Reshaping an antibody against a bacterial FHA domain

The surface this antibody covers on its target, a bacterial FHA domain-containing protein, is made of beta strands and the loops between them. It includes an exposed strand edge, a loop rich in charged residues, and a stretch of aromatic and aliphatic side chains.

Target sequence: MSTAAVMSSGFPGPDRRRHRVYVTRNTEYHFRDGFCVAVRDRRTGDFLRGHLALRRRIHGGLKFYLNGAIVPNPGDPQPGEALYFAYEGRDLVTSPLERVDRPEKVLVESYPPLS

Starting antibody Fv: VH: EVQLVESGGGLVQPGGSLRLSCAASGFTSSFPGVNWVRQAPGKGLEWVGEIINDGGTTTTHYAESVKGRFTISRDDSKNSLYLQMNSLKTEDTAVYYCARSYLYDDGRGYTVLILYPWGQGTTVTVSS VL: DIVMTQTPLSLSVTPGQPASISCKSSQSVVDSNGGTQLNWVLQKPGQSPQRLIYEVSNRFSGVPDRFSGSGSGTDFTLKISRVEAEDVGVYYCMQSLDLLTFGQGTKLEIK

Modelled complex:
Amino acid sequence: MSTAAVMSSGFPGPDRRRHRVYVTRNTEYHFRDGFCVAVRDRRTGDFLRGHLALRRRIHGGLKFYLNGAIVPNPGDPQPGEALYFAYEGRDLVTSPLERVDRPEKVLVESYPPLS
Amino acid sequence: EVQLVESGGGLVQPGGSLRLSCAASGFTSSFPGVNWVRQAPGKGLEWVGEIINDGGTTTTHYAESVKGRFTISRDDSKNSLYLQMNSLKTEDTAVYYCARSYLYDDGRGYTVLILYPWGQGTTVTVSS
Amino acid sequence: DIVMTQTPLSLSVTPGQPASISCKSSQSVVDSNGGTQLNWVLQKPGQSPQRLIYEVSNRFSGVPDRFSGSGSGTDFTLKISRVEAEDVGVYYCMQSLDLLTFGQGTKLEIK
């Protein structure tokens, strides 16, 4: 049997590398491959279906300074920066990012379906 | 640093026309929501109108006091927005600001519209 | 259009004393999700307007805690517990439920 007839390796990398959680004051924004796939209320633990961030990508962070300046970060948002979603329609801005986590695989498997 | 700069103000006679510009800097992506707000001498703020990019379609809304006379447009190649003012009246005399709008979500399950940042303003005087 | 009415239109306050500004909307500014589309904006002398309070009572970062907002439905209040010289300017309430409208503004001066 030639290698051309053998199934290619179908094993993906670790699921955690594809998934990130951006944690703000009240909210967890769960991402897969750069798109928001779940939003969770930190106080109740409930997933918020229909949240405006769902299916959107982050377009960077926004740092709001005490003197009133807004400085955008076009890269991955850092703690202290608001998450920024610049997409069709109106911009969406969140409270400042507290941390970025990698979710446990069992949590990822519990995400509600996008519909 | 994100900044908005208005220009194009000046002196114009009643019935005349004038075009204001709002130049954005410090951002590299499009701005889907921008508002024009004016302030007559010694008076308060008055919202004039907005332009938003809604799914590849530009949507505009205007205050009743300017509807039919003012038009907001954008030129993405110049990263600029315009306020075309026609049939100007003396009551249109004001400082005109452009202000960016965004939806703010602090995680309480709803959003609120915020106007920020604001430009420094450009003055329009309509008099004989 | 939703009309926003502020009282008083002018305040002259001795430093260290409190100030209170009322804002009334002609109809409810609460949206279908329960969010109250009521913000406060400050314009200091010679400056462009700046953010102060969002959704009735929430201070933007950098706003001193001597500023507080309250109210519900159609009646809203902005309070400054101890006025300082840097607080001079014109305070506007603003609704964003149906387009945008501002109150007339309340000018705060130091006596």

Every structure here is a computed model and every binding outcome a prediction, with nothing measured. Antibody residues carry HC or LC for heavy or light chain, and residues without a prefix belong to the target. Numbering runs sequentially along each chain rather than following an antibody scheme.

At the start, the third heavy-chain binding loop, CDR-H3, pairs its backbone with D91 and V93, while HC E50 forms a salt bridge with R90. Each step mutates the working design, the best so far, and is compared with it.

1. The mutations are HC P32H, HC L113Q and LC S61K. The proline, in CDR-H1, rests against G89, R90 and D91, the leucine lies against R90, and the serine has no steady contact. The modelled interaction gets weaker, so the starting design stays. HC H32 and HC Q113 hydrogen-bond to D91 and R90 respectively, and LC K61 reaches L66, but HC P117 leaves I70. The new polar bonds may not repay the nonpolar packing given up.

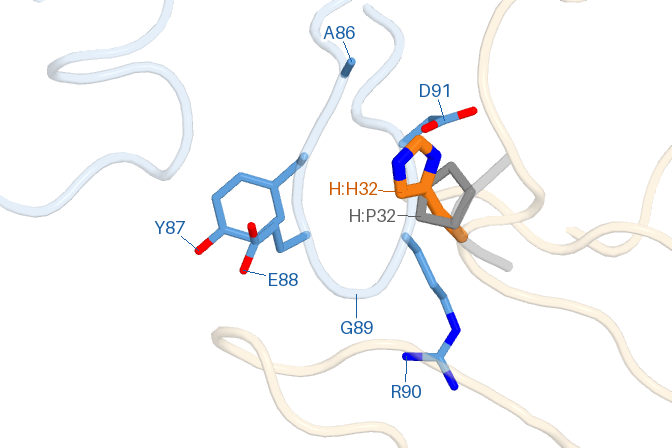
HC P32H beside G89, R90 and D91, with the old side chain gray, the new one orange and target residues blue. Each close-up shows one of several predicted models, with close polar atoms joined by dashes; the text follows the consensus of the predictions, so the two can differ.

2. This step combines HC G33A, HC G55S and HC Y116D. HC G33 has no steady partner, HC G55 grazes E88, and the CDR-H3 tyrosine covers F64 and I70 while hydrogen-bonding to the G68 backbone. The set ranks better and becomes the working design. HC D116 gives up most of the tyrosine's contact and HC S55 still only grazes E88, but HC A33 now meets R90. Elsewhere, HC S101 hydrogen-bonds to R90 and HC T28 reaches P72, while HC P32 slips off R90 and D91. A closer fit around the arginine plausibly outweighs the losses.

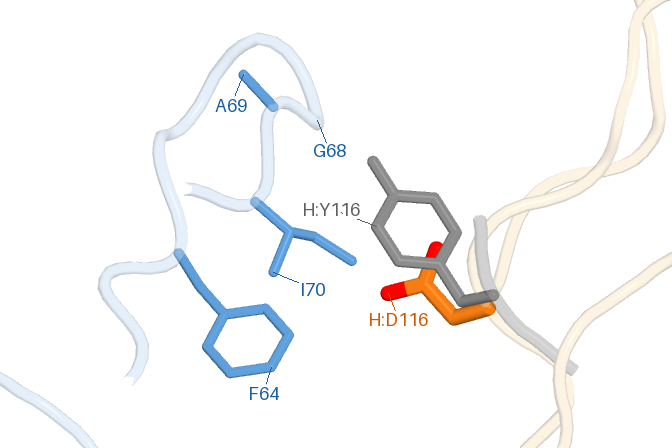
HC Y116D with F64, G68 and I70.

3. Next come HC S29H, HC S55N and HC S101V. HC S29 and HC S101 hydrogen-bond to Y84 and R90 respectively, and HC S55 skims E88. The ranking hardly moves, and the serines stay. HC H29 bonds to both Y84 and D91, HC N55 settles against E88, and HC V101 touches R90 without the hydrogen bond. Gains and losses may cancel.

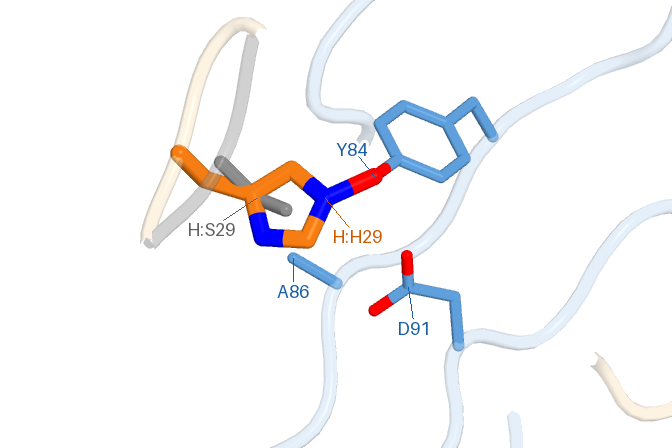
HC S29H near Y84, A86 and D91.

4. HC A33G, HC D105A, HC L113T and LC L99P are made together. HC A33 and HC L113 both contact R90, the aspartate's side chain hydrogen-bonds to Y29 and H51, and LC L99 has no regular partner. The calculation disfavors the combination, and it is dropped. HC A105 bonds to V93 and S95 through its backbone but cannot make the side-chain bonds. HC G33 loses R90 and HC T113 scarcely reaches it, so the cost could lie at either site.

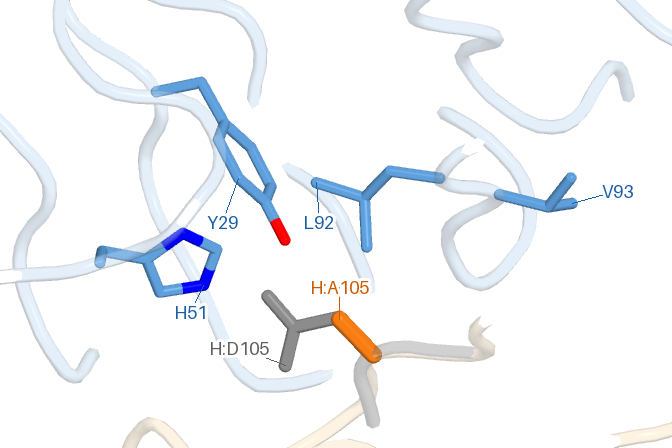
HC D105A with Y29, H51 and V93.

5. HC S29H now accompanies three CDR-H3 mutations, HC R100N, HC Y102S and HC Y104N. The serine bonds to Y84, the arginine brushes I70 and D91, and the two tyrosines lie along V93, T94 and S95. This variant is predicted to bind much more weakly and is discarded. HC H29 shifts to H59 and A86, HC N100 finds no steady partner, HC S102 moves to D91, and HC N104 hardly reaches the strand. Stripping large side chains from this strand is a likely cause, though none is tested alone.

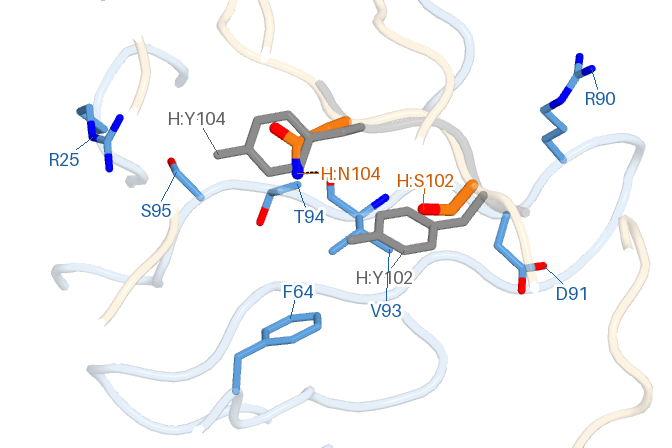
HC Y104N and HC Y102S along D91, V93, T94 and S95.

6. HC T28M and HC L113I replace a CDR-H1 threonine that touches P72 and the leucine beside R90. The pair is predicted to stabilize the complex, and both are carried forward. HC M28 spans P72, P74 and Y84, while HC I113 keeps the R90 contact. HC L103 also gains L92, although HC I52 loses R90. Methionine's long, flexible side chain probably suits these proline and tyrosine rings, but the isoleucine may contribute too.

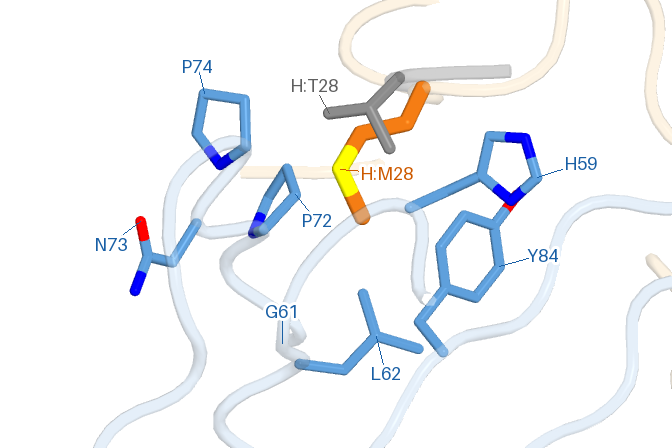
HC T28M among P72, P74 and Y84.

7. Within CDR-H3, HC R108F and HC T111A change an arginine with no steady contact and a threonine at the fringe of the target's L52 and L92. The predicted binding is about the same, so neither is kept. HC F108 leans on R43 and HC D106 bonds to S95, while HC D105 loses its bond to Y29. This looks like an even trade.

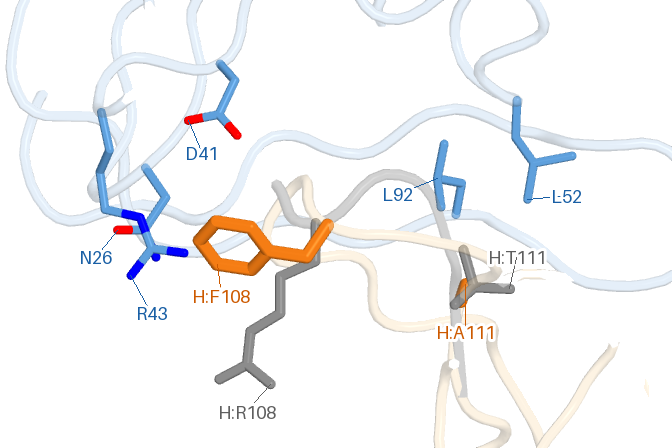
HC R108F and HC T111A with the target's R43, L52 and L92.

8. HC R108F is paired this time with HC N53S, at a CDR-H2 asparagine lightly touching G89. The calculation shows no real preference, and the working design stands. HC S53 makes a backbone hydrogen bond with G89, and HC F108 again finds R43. Two similar results suggest that a ring against R43 adds little.

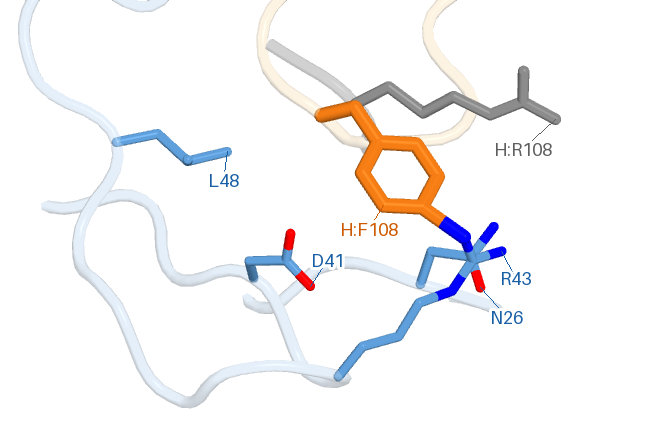
HC R108F near N26, D41 and R43.

9. HC D54N and HC G109A alter two marginal contacts, the aspartate's with E88 and G89 and the glycine's with L48 and H51. The modelled interaction is essentially unchanged, and both are left behind. HC N54 bonds to the G89 backbone, HC A109 has no lasting contact, and HC D105 adds a backbone bond to S95. Removing a negative charge near E88 might be expected to help, but no benefit shows in this pair.

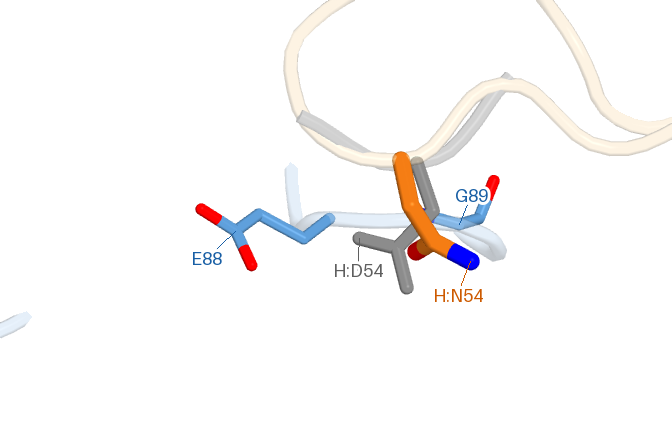
HC D54N beside E88 and G89.

10. The next set is HC S29T, HC E50S and HC S55K. HC S29 has a backbone hydrogen bond with Y84, HC E50 holds its salt bridge with R90, and HC S55 sits at the edge of E88. The result ranks far worse and is set aside. HC T29 contacts Y84 and A86, and HC K55 still only skims E88. R90, however, loses the salt bridge along with its contacts to HC S101 and HC I113. That loss probably dominates, despite a new salt bridge between HC R100 and D91.

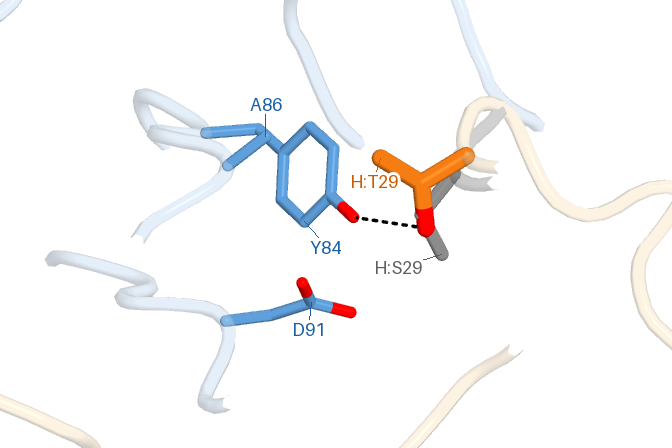
HC S29T with Y84, A86 and D91.

11. HC G26M, HC I52Q, HC S55N and HC I113Q arrive together. The glycine and serine make glancing contact with P72 and E88, while the isoleucines rest on G89 and R90. The calculation strongly disfavors this variant, leaving the working design in place. The antibody cannot be placed reliably on the target, so there are no contacts to explain the result. It does echo steps 1 and 4, which also put a polar residue at HC position 113.

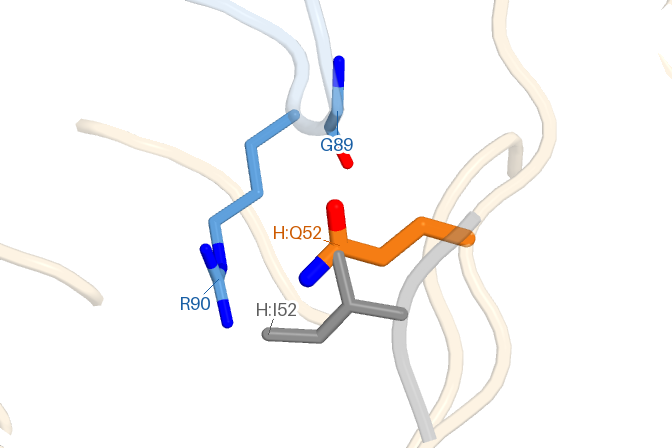
HC I52Q with G89 and R90.

12. This step makes HC M28S, HC L103I and HC Y104M. The methionine covers P72, P74 and Y84, the leucine touches R90 and L92, and the tyrosine runs along V93 to S95. The mutations are predicted to destabilize the complex substantially and are not retained. HC I103 preserves the leucine's contacts and backbone bonds and adds the target's L52. HC S28 loses both prolines and HC M104 loses S95, making those two the likelier causes.

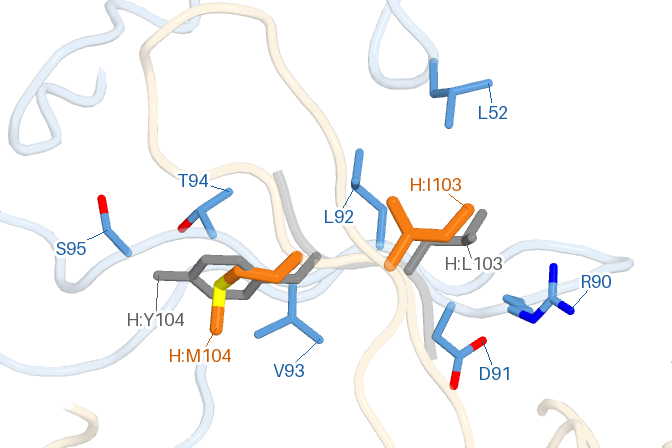
HC L103I and HC Y104M along the target segment from R90 to S95.

13. The mutations here are HC F31L, HC V34M, HC I52L and HC R100W. The first two positions have no steady target contact, HC I52 lies against G89, and HC R100 just reaches I70. The new variant is predicted to bind more tightly, and all four join the working design. HC W100 nestles against L62, Y84 and V93, HC L52 touches R90 as well as G89, and HC M28 gains G60. A large ring on a hydrophobic patch is an appealing explanation, but the credit cannot be separated. Even HC L31 and HC M34, still off the target, could act through loop shape.

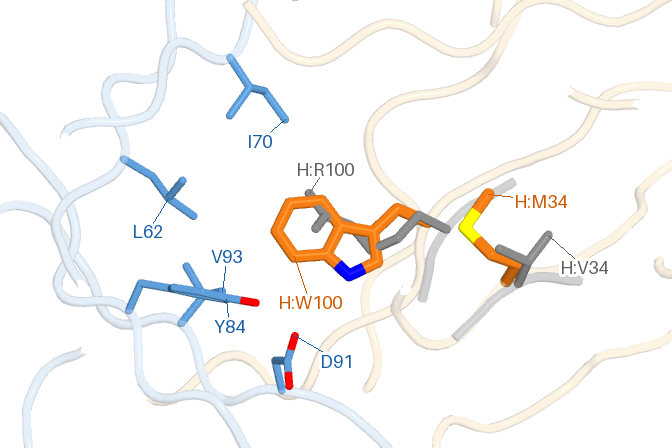
HC R100W and HC V34M, shown with L62, Y84 and V93.

14. HC M28Y, HC D54N, HC D105S and LC S61W are tried together. The methionine contacts G60, L62, P72, P74 and Y84, and LC S61 brushes L66 and P96. HC D54 bonds to the G89 backbone, and HC D105 to Y29 and H51. The variant ranks about level and is not adopted. HC Y28 keeps only the prolines, HC N54 loosens from G89, HC S105 retains the H51 bond, and LC W61 meets F64. Either the substitutions are tolerated or the added contact offsets their cost.

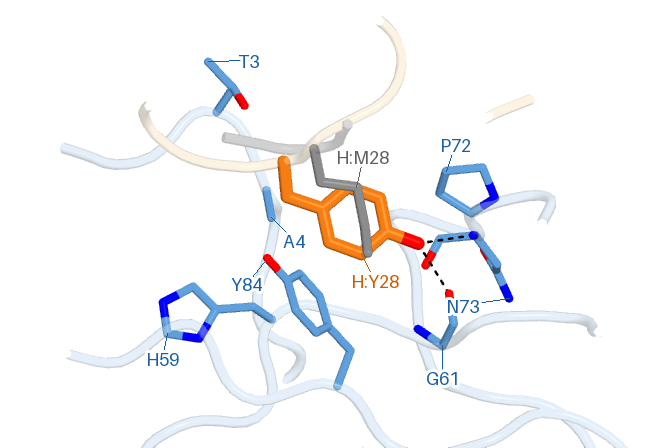
HC M28Y near H59, P72 and Y84.

The best design overall comes from step 13 and carries the mutations of steps 2, 6 and 13. It is predicted to bind far more tightly than the starting antibody, and its interface is modelled with confidence.

Final antibody Fv: VH: EVQLVESGGGLVQPGGSLRLSCAASGFMSSLPAMNWVRQAPGKGLEWVGEILNDSGTTTTHYAESVKGRFTISRDDSKNSLYLQMNSLKTEDTAVYYCAWSYLYDDGRGYTVIILDPWGQGTTVTVSS VL: DIVMTQTPLSLSVTPGQPASISCKSSQSVVDSNGGTQLNWVLQKPGQSPQRLIYEVSNRFSGVPDRFSGSGSGTDFTLKISRVEAEDVGVYYCMQSLDLLTFGQGTKLEIK

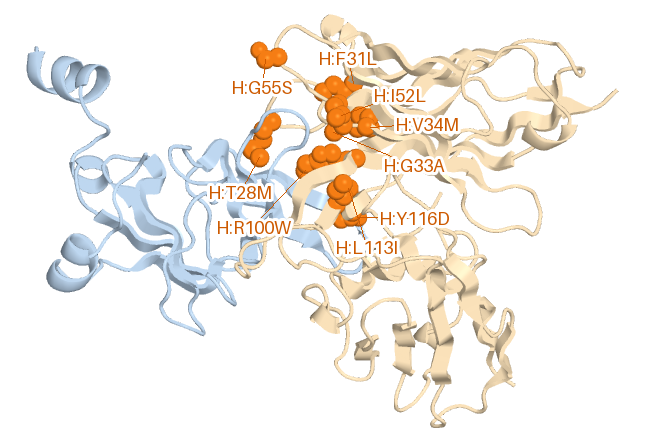
The whole final complex, with the target pale blue, the antibody pale orange and side chains that differ from the start as orange spheres.

What does this target want from a binder? The predictions favor a CDR-H3 that follows the exposed strand, with backbone bonds from HC L103 and HC D105 and with HC Y102 and HC Y104 lying alongside. HC position 105 seems to suit a side chain that can hydrogen-bond to H51. Large hydrophobic residues, here HC M28 and HC W100, are favored over the surface formed by L62, P72, P74, Y84 and V93. Around R90, the preferred arrangement is a salt bridge from HC E50 flanked by nonpolar HC A33, HC L52 and HC I113.

The predictions argue against removing that glutamate, making HC position 113 polar, or putting small polar residues at HC positions 28, 100, 102 and 104. Extra hydrogen bonds or contacts at the rim bring little apparent gain. Since every step changes several residues, these preferences are inferences from combinations.